Biochemist: The target is a DUF167 domain-containing protein from Chaetomiaceae: MASRAIWYELAAKQAARNTLFLRCDITTGAPTSRQGIIAITEPAIKISVAAPARERRANHAVVKVLAEALNLRESNVQIIRGIKSRVKTFTAQGWWIDEPGEDRCLRRVLEYLEEARLNGGRRR

The starting nanobody, numbered sequentially, is: QVQLQESGGGLVQPGGSLRLSCAASGLTGSIRGMGWFRQAPGKEREFVAMIFGRSGSADYADSVKGRFTISRDNGKNTVYLQMDSLKPEDTAVYYCAAETRGSYSGGYGYGFDSWGQGTQVTVSS

Predicted structure:
């Protein structure tokens, strides 16, 4: 798990929560039918969104894609870096991220993202 | 909605084996993962094992690793917990649970949002 698209930080204090980090490479202006996770690569999760290359629209679309893939509320997924950049970093929090075990968390993340990728060419 | 029904509990001597089953019905196409929790008298419910994802990845609590095996059928509507080398501390009510797509109310990071009624496992001589 070297410097990668996906990494995990344990809470430093009891009141803090474990945090999942997702580095994404975003393509905007795609057809709606092709919105979703396109590839999971070592430096970045490649995501295509239908939203135009407008800061708020594109970022929100990516939040929606990630939240749906990870079975989280949109409010649990936040952009923290690259607000105006093609390469963006998001955080995610949730019960299954808070459970002990980084390897367990990362395996689940990869399974969920791959599931979404395989479904991402068709929306139902 | 997903409904879960456990079976296979019972009384067994230390060192023995049991196999629990959990059958899911209802909107089973929304299931992303299934697993087992247990609750001993006077204790909090604790994680035992889960199976998730398309590949059927399995995860276990440290206390059961190497002794318990979770599996599922091809349709992913039934999961099993094979429990070998049972110990008195394994005595508990075992609950089947499922995580479903889109069932995340409250933002709690649901591991599991559907639960069975439980089946008693007693390990005693």
């Amino acid at each position: 798990m070297a410097s990668r698209a996906i990494w995990y930080e344990l809470a430093a204090k009891q009141a803090a929560r474990n945090t999942l980090f997702l580095r994404c490479d975003i393509t905007t202006g795609a057809p709606t039918s092709r919105q979703g996770i396109i590839a999971i690569t070592e430096p970045a999760i490649k995501i295509s969104v239908a939203a135009p290359a407008r800061e708020r629209r594109a970022n929100h679309a990516v939040v929606k894609v990630l939240a749906e893939a990870l079975n989280l509320r949109e409010s649990n997924v936040q952009i923290i870096r690259g607000i105006k950049s093609r390469v963006k970093t998001f955080t995610a929090q949730g019960w299954w991220i808070d459970e002990p075990g980084e390897d367990r968390c990362l395996r689940r993340v990869l399974e969920y993202l791959e599931e979404a990728r395989l479904n991402g060419g068709r929306r139902r | 909605q997903v409904q879960l029904q456990e079976s296979g509990g019972g009384l067994v001597q230390p060192g023995g084996s049991l196999r629990l089953s959990c059958a899911a019905s209802g909107l089973t196409g929304s299931i992303r993962g299934m697993g087992w929790f247990r609750q001993a008298p006077g204790k909090e419910r604790e994680f035992v094992a889960m199976i998730f994802g398309r590949s059927g990845s399995a995860d276990y609590a440290d206390s059961v690793k190497g002794r318990f095996t979770i599996s599922r059928d091809n349709g992913k509507n039934t999961v099993y917990l094979q429990m070998d080398s049972l110990k008195p501390e394994d005595t508990a009510v075992y609950y089947c649970a499922a995580e479903t797509r889109g069932s995340y109310s409250g933002g709690y990071g649901y591991g599991f949002d559907s639960w069975g009624q439980g089946t008693q496992v007693t390990v005693s001589s």

All structures and binding effects here come from computation rather than measurement.

The first round changes the binder's aspartate 59 to asparagine and tyrosine 104 to aspartate. Asp59 forms salt bridges with target Arg104 and Arg107, while Tyr104 rests against target Asn71, Leu72 and Arg73. Which binds more tightly, variant or original?

Structural biologist: The original, by prediction. The variant has no reliable pose. Losing either the charge pairing or the ring could be responsible.

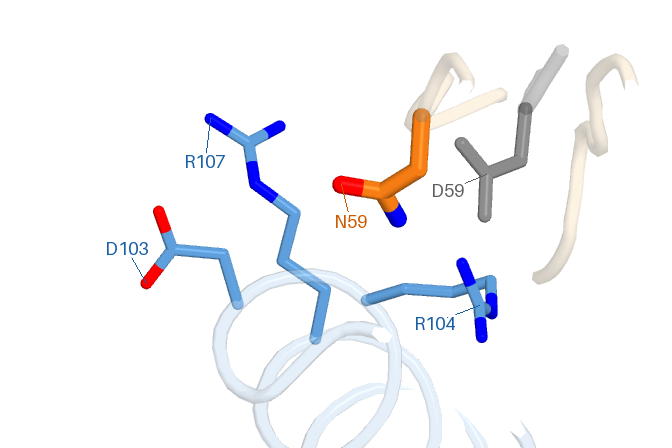
Aspartate 59 to asparagine near target Arg104 and Arg107, with the old side chain gray, the new one orange and target residues blue. Only one of the repeated predictions is pictured each time, with dashes for its possible hydrogen bonds; the text counts only contacts that most of the models share.

Biochemist: Suppose we change glycine 106 to glutamate. This CDR3 glycine makes no consistent contact. What happens to binding?

Structural biologist: Predicted binding increases greatly, making this the working design. Glu106 forms a salt bridge with target Arg73, probably anchoring the loop. Binder Ser103 also gains hydrogen bonds to target Asn71.

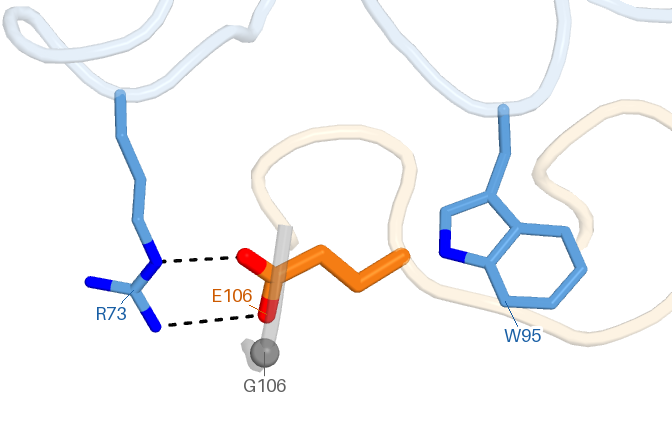
Glycine 106 to glutamate near target Arg73 and Trp95, with the old binder superimposed on the new pose.

Biochemist: Rate methionine 50 to tyrosine for affinity. This CDR2 methionine lies against target Arg104 and Arg108.

Structural biologist: Negative, most likely, so we keep methionine. The tyrosine only grazes Arg108, and binder Phe52 loses contact with target Arg107. A rigid ring may fit these surroundings less well than a flexible chain.

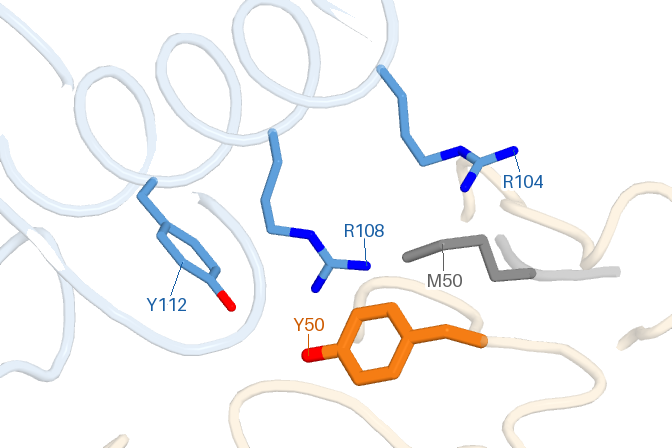
Methionine 50 to tyrosine near target Arg104, Arg108 and Tyr112.

Biochemist: Compare phenylalanine 52 to tryptophan plus glycine 107 to asparagine with the working design. Phe52 sits against target Arg107, Arg108 and Glu111; binder Gly107 brushes target Trp95.

Structural biologist: The working design is predicted to bind far more tightly. The variant has no dependable pose. Either larger residue might crowd the interface.

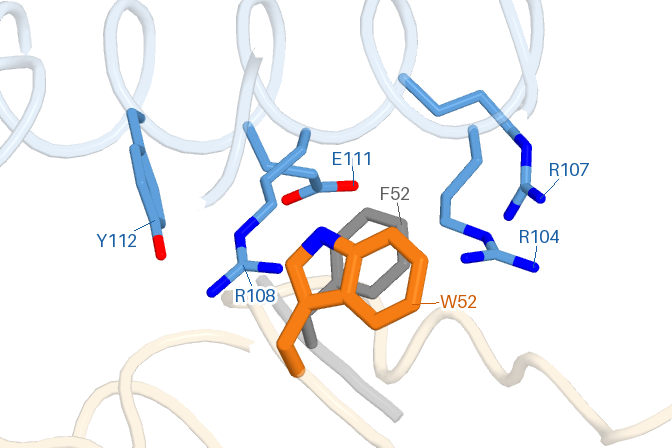
Phenylalanine 52 to tryptophan near target Arg107, Arg108 and Glu111.

Biochemist: What if we change aspartate 59 to tryptophan and glycine 109 to tyrosine? Asp59 pairs with the two target arginines, and Gly109 just reaches target Glu99.

Structural biologist: Modelled binding drops sharply, with no convincing pose, so neither stays. Lost charge and added bulk are both plausible causes.

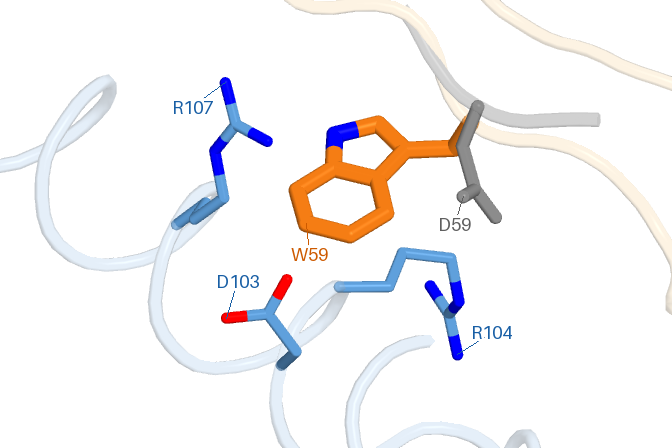
Aspartate 59 to tryptophan near target Arg104 and Arg107.

Biochemist: How would you rate aspartate 59 to tyrosine alone, at that same arginine pair?

Structural biologist: Strongly negative, by prediction, and we keep aspartate. Again the pose is uncertain. This single replacement suggests that the arginines need an acidic partner, for which a ring is a poor substitute.

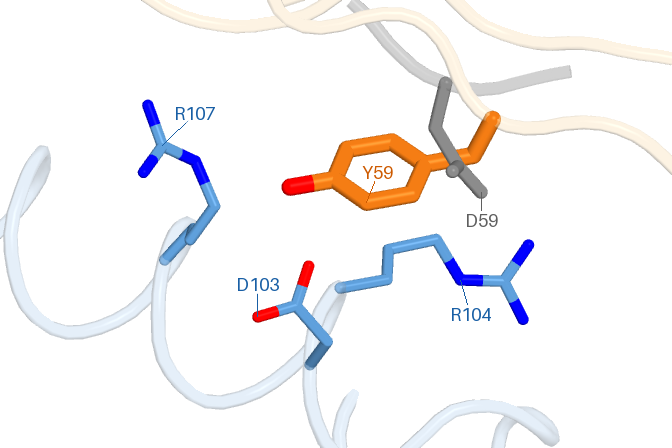
Aspartate 59 to tyrosine near target Arg104 and Arg107.

Biochemist: Next are serine 55 to threonine and arginine 101 to phenylalanine. Ser55 hydrogen-bonds to target Glu111, and Arg101 pairs with target Glu115. Which design binds better?

Structural biologist: The working design, by a wide predicted margin. The variant finds no clear pose. Phenylalanine cannot make the salt bridge, though threonine's extra methyl could also matter.

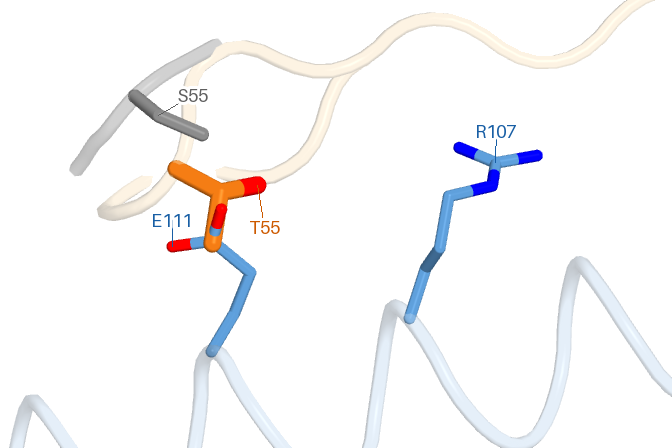
Serine 55 to threonine near target Arg107 and Glu111, with the variant superimposed on the earlier pose.

Biochemist: Suppose we change tyrosine 104 to valine. The tyrosine lies against target Leu72 and Arg73, and its backbone bonds to target Asn71.

Structural biologist: Computed binding falls steeply and the pose becomes unreliable, so tyrosine stays. Short, branched valine probably cannot cover the surface that a flat ring does.

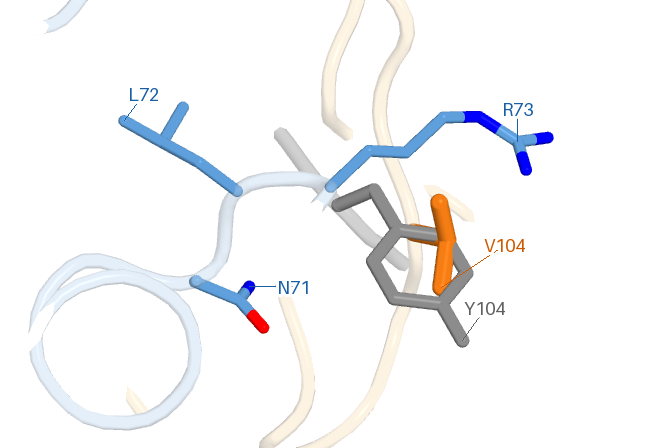
Tyrosine 104 to valine near target Asn71, Leu72 and Arg73.

Biochemist: Rate serine 57 to isoleucine with glutamate 106 to glycine. Ser57 hydrogen-bonds to target Glu111, and Glu106 pairs with target Arg73.

Structural biologist: Very negative, most likely, with no trustworthy pose, so both are dropped. The pair undoes the earlier gain and removes a hydroxyl, leaving isoleucine's own effect unclear.

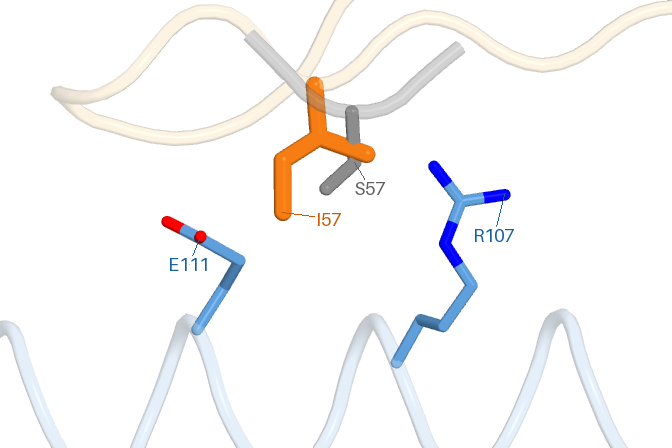
Serine 57 to isoleucine near target Arg107 and Glu111.

Biochemist: Compare glutamate 99 to glutamine with the working design. Binder Glu99 hydrogen-bonds to target Asn71 and Tyr112 and forms a salt bridge with target Arg108.

Structural biologist: The working design is expected to bind much better. The variant has no settled pose. Glutamine is nearly the same shape, so the carboxylate, charged and accepting hydrogen bonds at both oxygens, seems to be what counts.

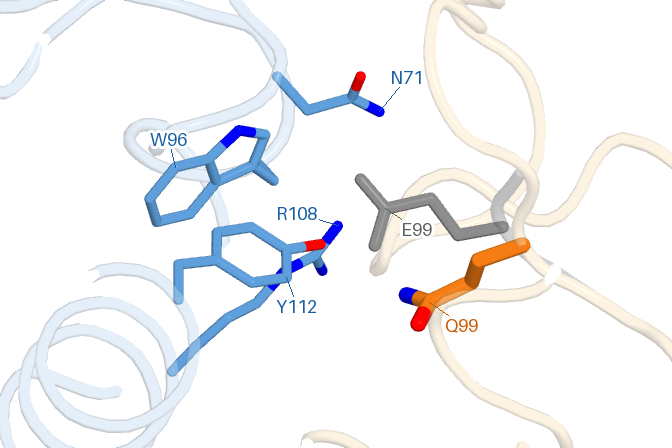
Glutamate 99 to glutamine near target Asn71, Arg108 and Tyr112.

Biochemist: What happens with tyrosine 104 to tryptophan and tyrosine 110 to phenylalanine? Binder Tyr104 covers target Leu72 and Arg73. Tyr110 rests on target Glu99 and Arg104, hydrogen-bonding to the latter.

Structural biologist: Predicted binding decreases, so both tyrosines stay. Tryptophan keeps the old contacts, while phenylalanine loses the hydrogen bond. The missing hydroxyl is a plausible cause, but it isn't isolated.

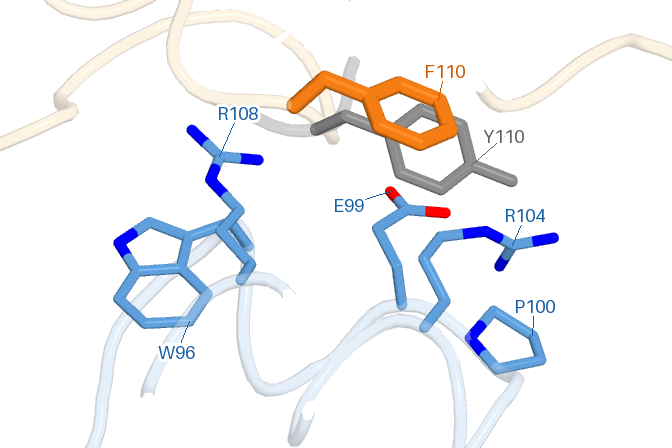
Tyrosine 110 to phenylalanine near target Glu99, Arg104 and Arg108.

Biochemist: Rate glycine 33 to methionine together with methionine 50 to tyrosine. Gly33, in CDR1, has no stable contact; Met50 touches target Arg104 and Arg108.

Structural biologist: Positive, most likely, and both enter the working design. Met33 settles against Arg108, Tyr50 against Arg104, and binder Phe52 reaches target Tyr112. Tyr50 alone was unfavorable, so Met33 appears to make the difference, perhaps by taking over the packing against Arg108.

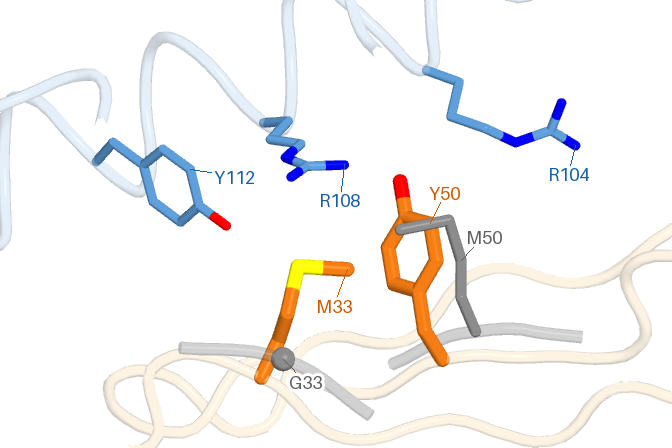
Methionine 50 to tyrosine and glycine 33 to methionine near target Arg104, Arg108 and Tyr112.

Biochemist: Now take glycine 53 to leucine and aspartate 59 to glutamate. Gly53 has no lasting contact, and Asp59 bridges target Arg104 and Arg107. Which design binds more tightly?

Structural biologist: The variant, by prediction, and it becomes the working design. Glu59 keeps the Arg107 salt bridge and lies against Arg104, while Leu53 makes no regular contact. Binder Met33 gains target Tyr112 and binder Tyr108 gains target Trp95, though binder Glu99 loses its salt bridge. Keeping the acid probably helps preserve the pose, but neither replacement can take sole credit.

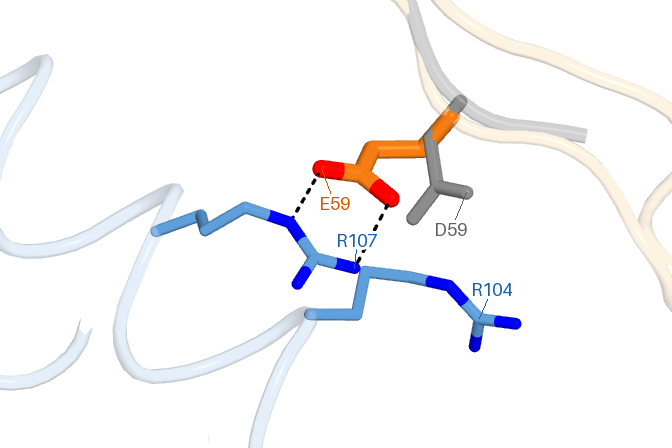
Aspartate 59 to glutamate near target Arg104 and Arg107.

Biochemist: Suppose we change tyrosine 104 to tryptophan and tyrosine 110 to glutamate. Binder Tyr104 still covers target Leu72 and Arg73; Tyr110 lies on target Glu99 and bonds to target Arg104.

Structural biologist: Modelled binding decreases greatly, so neither is kept. Tryptophan holds its contacts. Glu110 touches target Trp95 but loses the Arg104 bond and sits near target Glu99, where like charges probably repel.

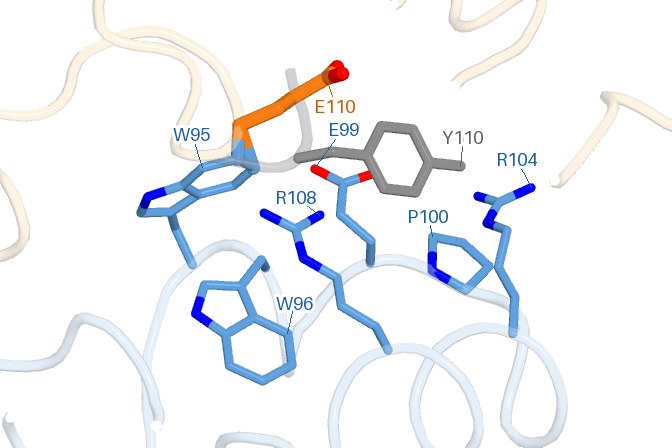
Tyrosine 110 to glutamate near target Trp95, Glu99 and Arg104.

Biochemist: How do you rate tyrosine 104 to phenylalanine, at that Leu72 and Arg73 patch?

Structural biologist: Null, most likely, and tyrosine stays. Phenylalanine makes the same contacts, so the hydroxyl looks dispensable here.

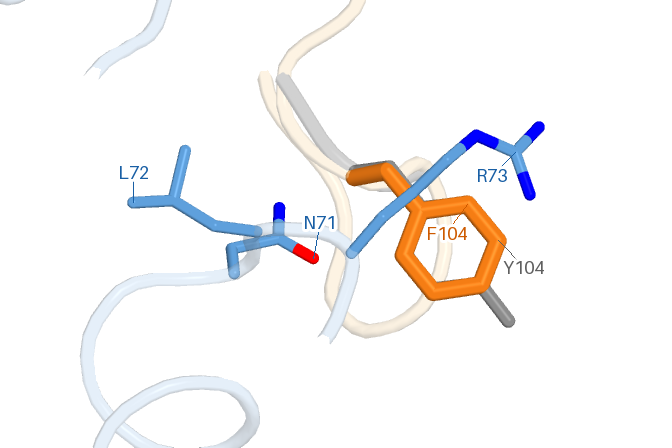
Tyrosine 104 to phenylalanine near target Asn71, Leu72 and Arg73.

Biochemist: Compare glycine 102 to leucine plus tyrosine 110 to asparagine with the working design. Gly102's backbone bonds to target Asn71, and Tyr110 spans target Glu99 and Arg104.

Structural biologist: The working design is far ahead in predicted binding. Leu102 hardly reaches Asn71, and binder Tyr104 loses its backbone bond there too. Asn110 bonds to target Arg108 but gives up Arg104. Leucine may distort the loop, although losing the ring could also contribute.

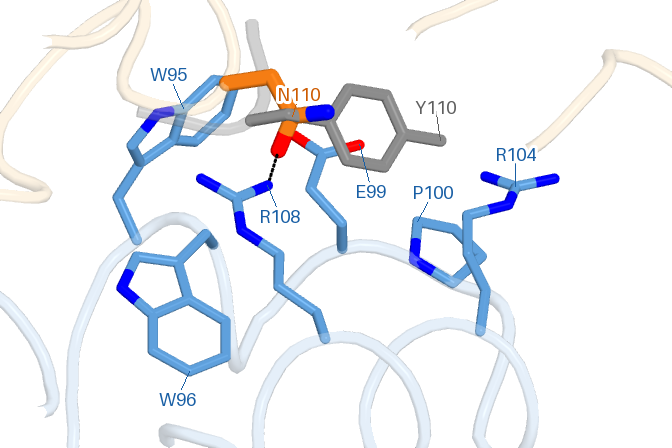
Tyrosine 110 to asparagine near target Glu99, Arg104 and Arg108.

Biochemist: What happens if we change tyrosine 104 to histidine, again over target Leu72 and Arg73?

Structural biologist: Expected binding stays about level, and we keep tyrosine. Histidine preserves the packing and the backbone bond to target Asn71, suggesting that a flat ring suffices, even a smaller, polar one.

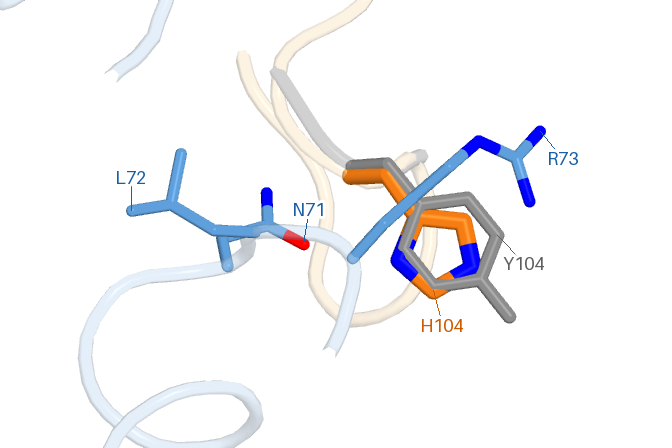
Tyrosine 104 to histidine near target Asn71, Leu72 and Arg73.

Biochemist: Rate arginine 32 to glutamate with tyrosine 50 to serine. Arg32 pairs with target Glu115, rests on target Tyr112 and bonds to the backbone of target Ala69. Tyr50 lies against target Arg104.

Structural biologist: Strongly negative, most likely, with no credible pose, so both are dropped. Glu32 would face another acid and serine would leave a gap; either could explain it.

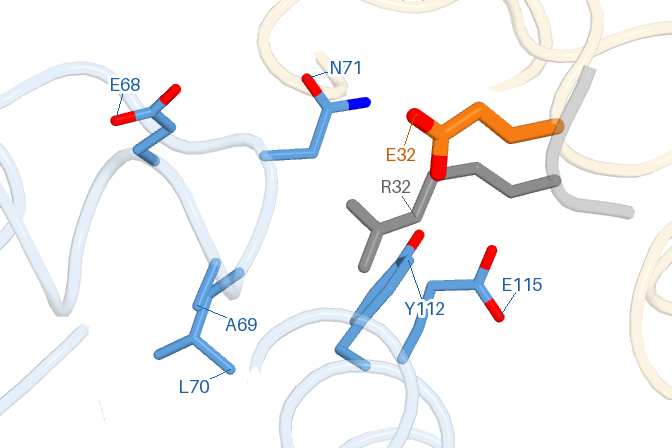
Arginine 32 to glutamate near target Ala69, Tyr112 and Glu115.

Biochemist: Which design is best overall?

Structural biologist: The one carrying Met33, Tyr50, Leu53, Glu59 and Glu106. It has a confident pose and is predicted to bind far better than the starting nanobody: QVQLQESGGGLVQPGGSLRLSCAASGLTGSIRMMGWFRQAPGKEREFVAYIFLRSGSAEYADSVKGRFTISRDNGKNTVYLQMDSLKPEDTAVYYCAAETRGSYSEGYGYGFDSWGQGTQVTVSS

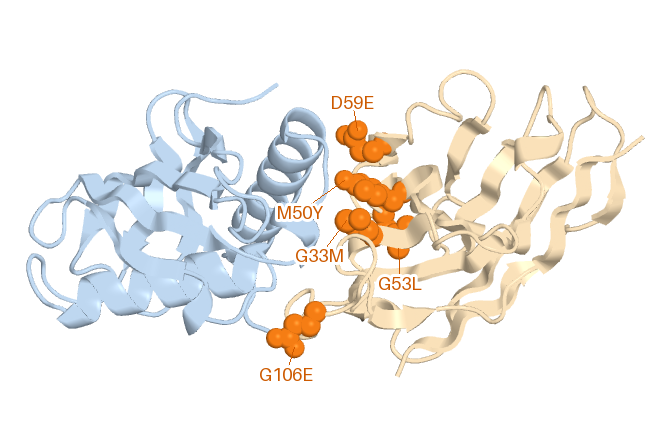
The final complex, with the target pale blue, the binder pale orange and the changed side chains as orange spheres.

Biochemist: What does this target want from a binder?

Structural biologist: The predictions favor matched charges: an acid at binder position 59 for target Arg107, glutamate at 106 for target Arg73, and glutamate at 99 for hydrogen bonds to target Asn71 and Tyr112. They also favor methionine at 33 against target Arg108 and Tyr112, accompanying tyrosine at 50, and a flat ring at 104 over target Leu72 and Arg73.

Other preferences are less certain because they come from paired replacements. These are binder Arg32 and Arg101 facing target Glu115, Ser55 and Ser57 bonding to target Glu111, and the packing of binder Phe52 and Tyr110. Binder Gly102 likewise seems worth keeping in the loop that wraps target Asn71.

The predictions argue against neutralizing binder position 59 or 99, putting valine at 104, using Tyr50 without Met33 and, more tentatively, placing acids beside target Glu99 or Glu115.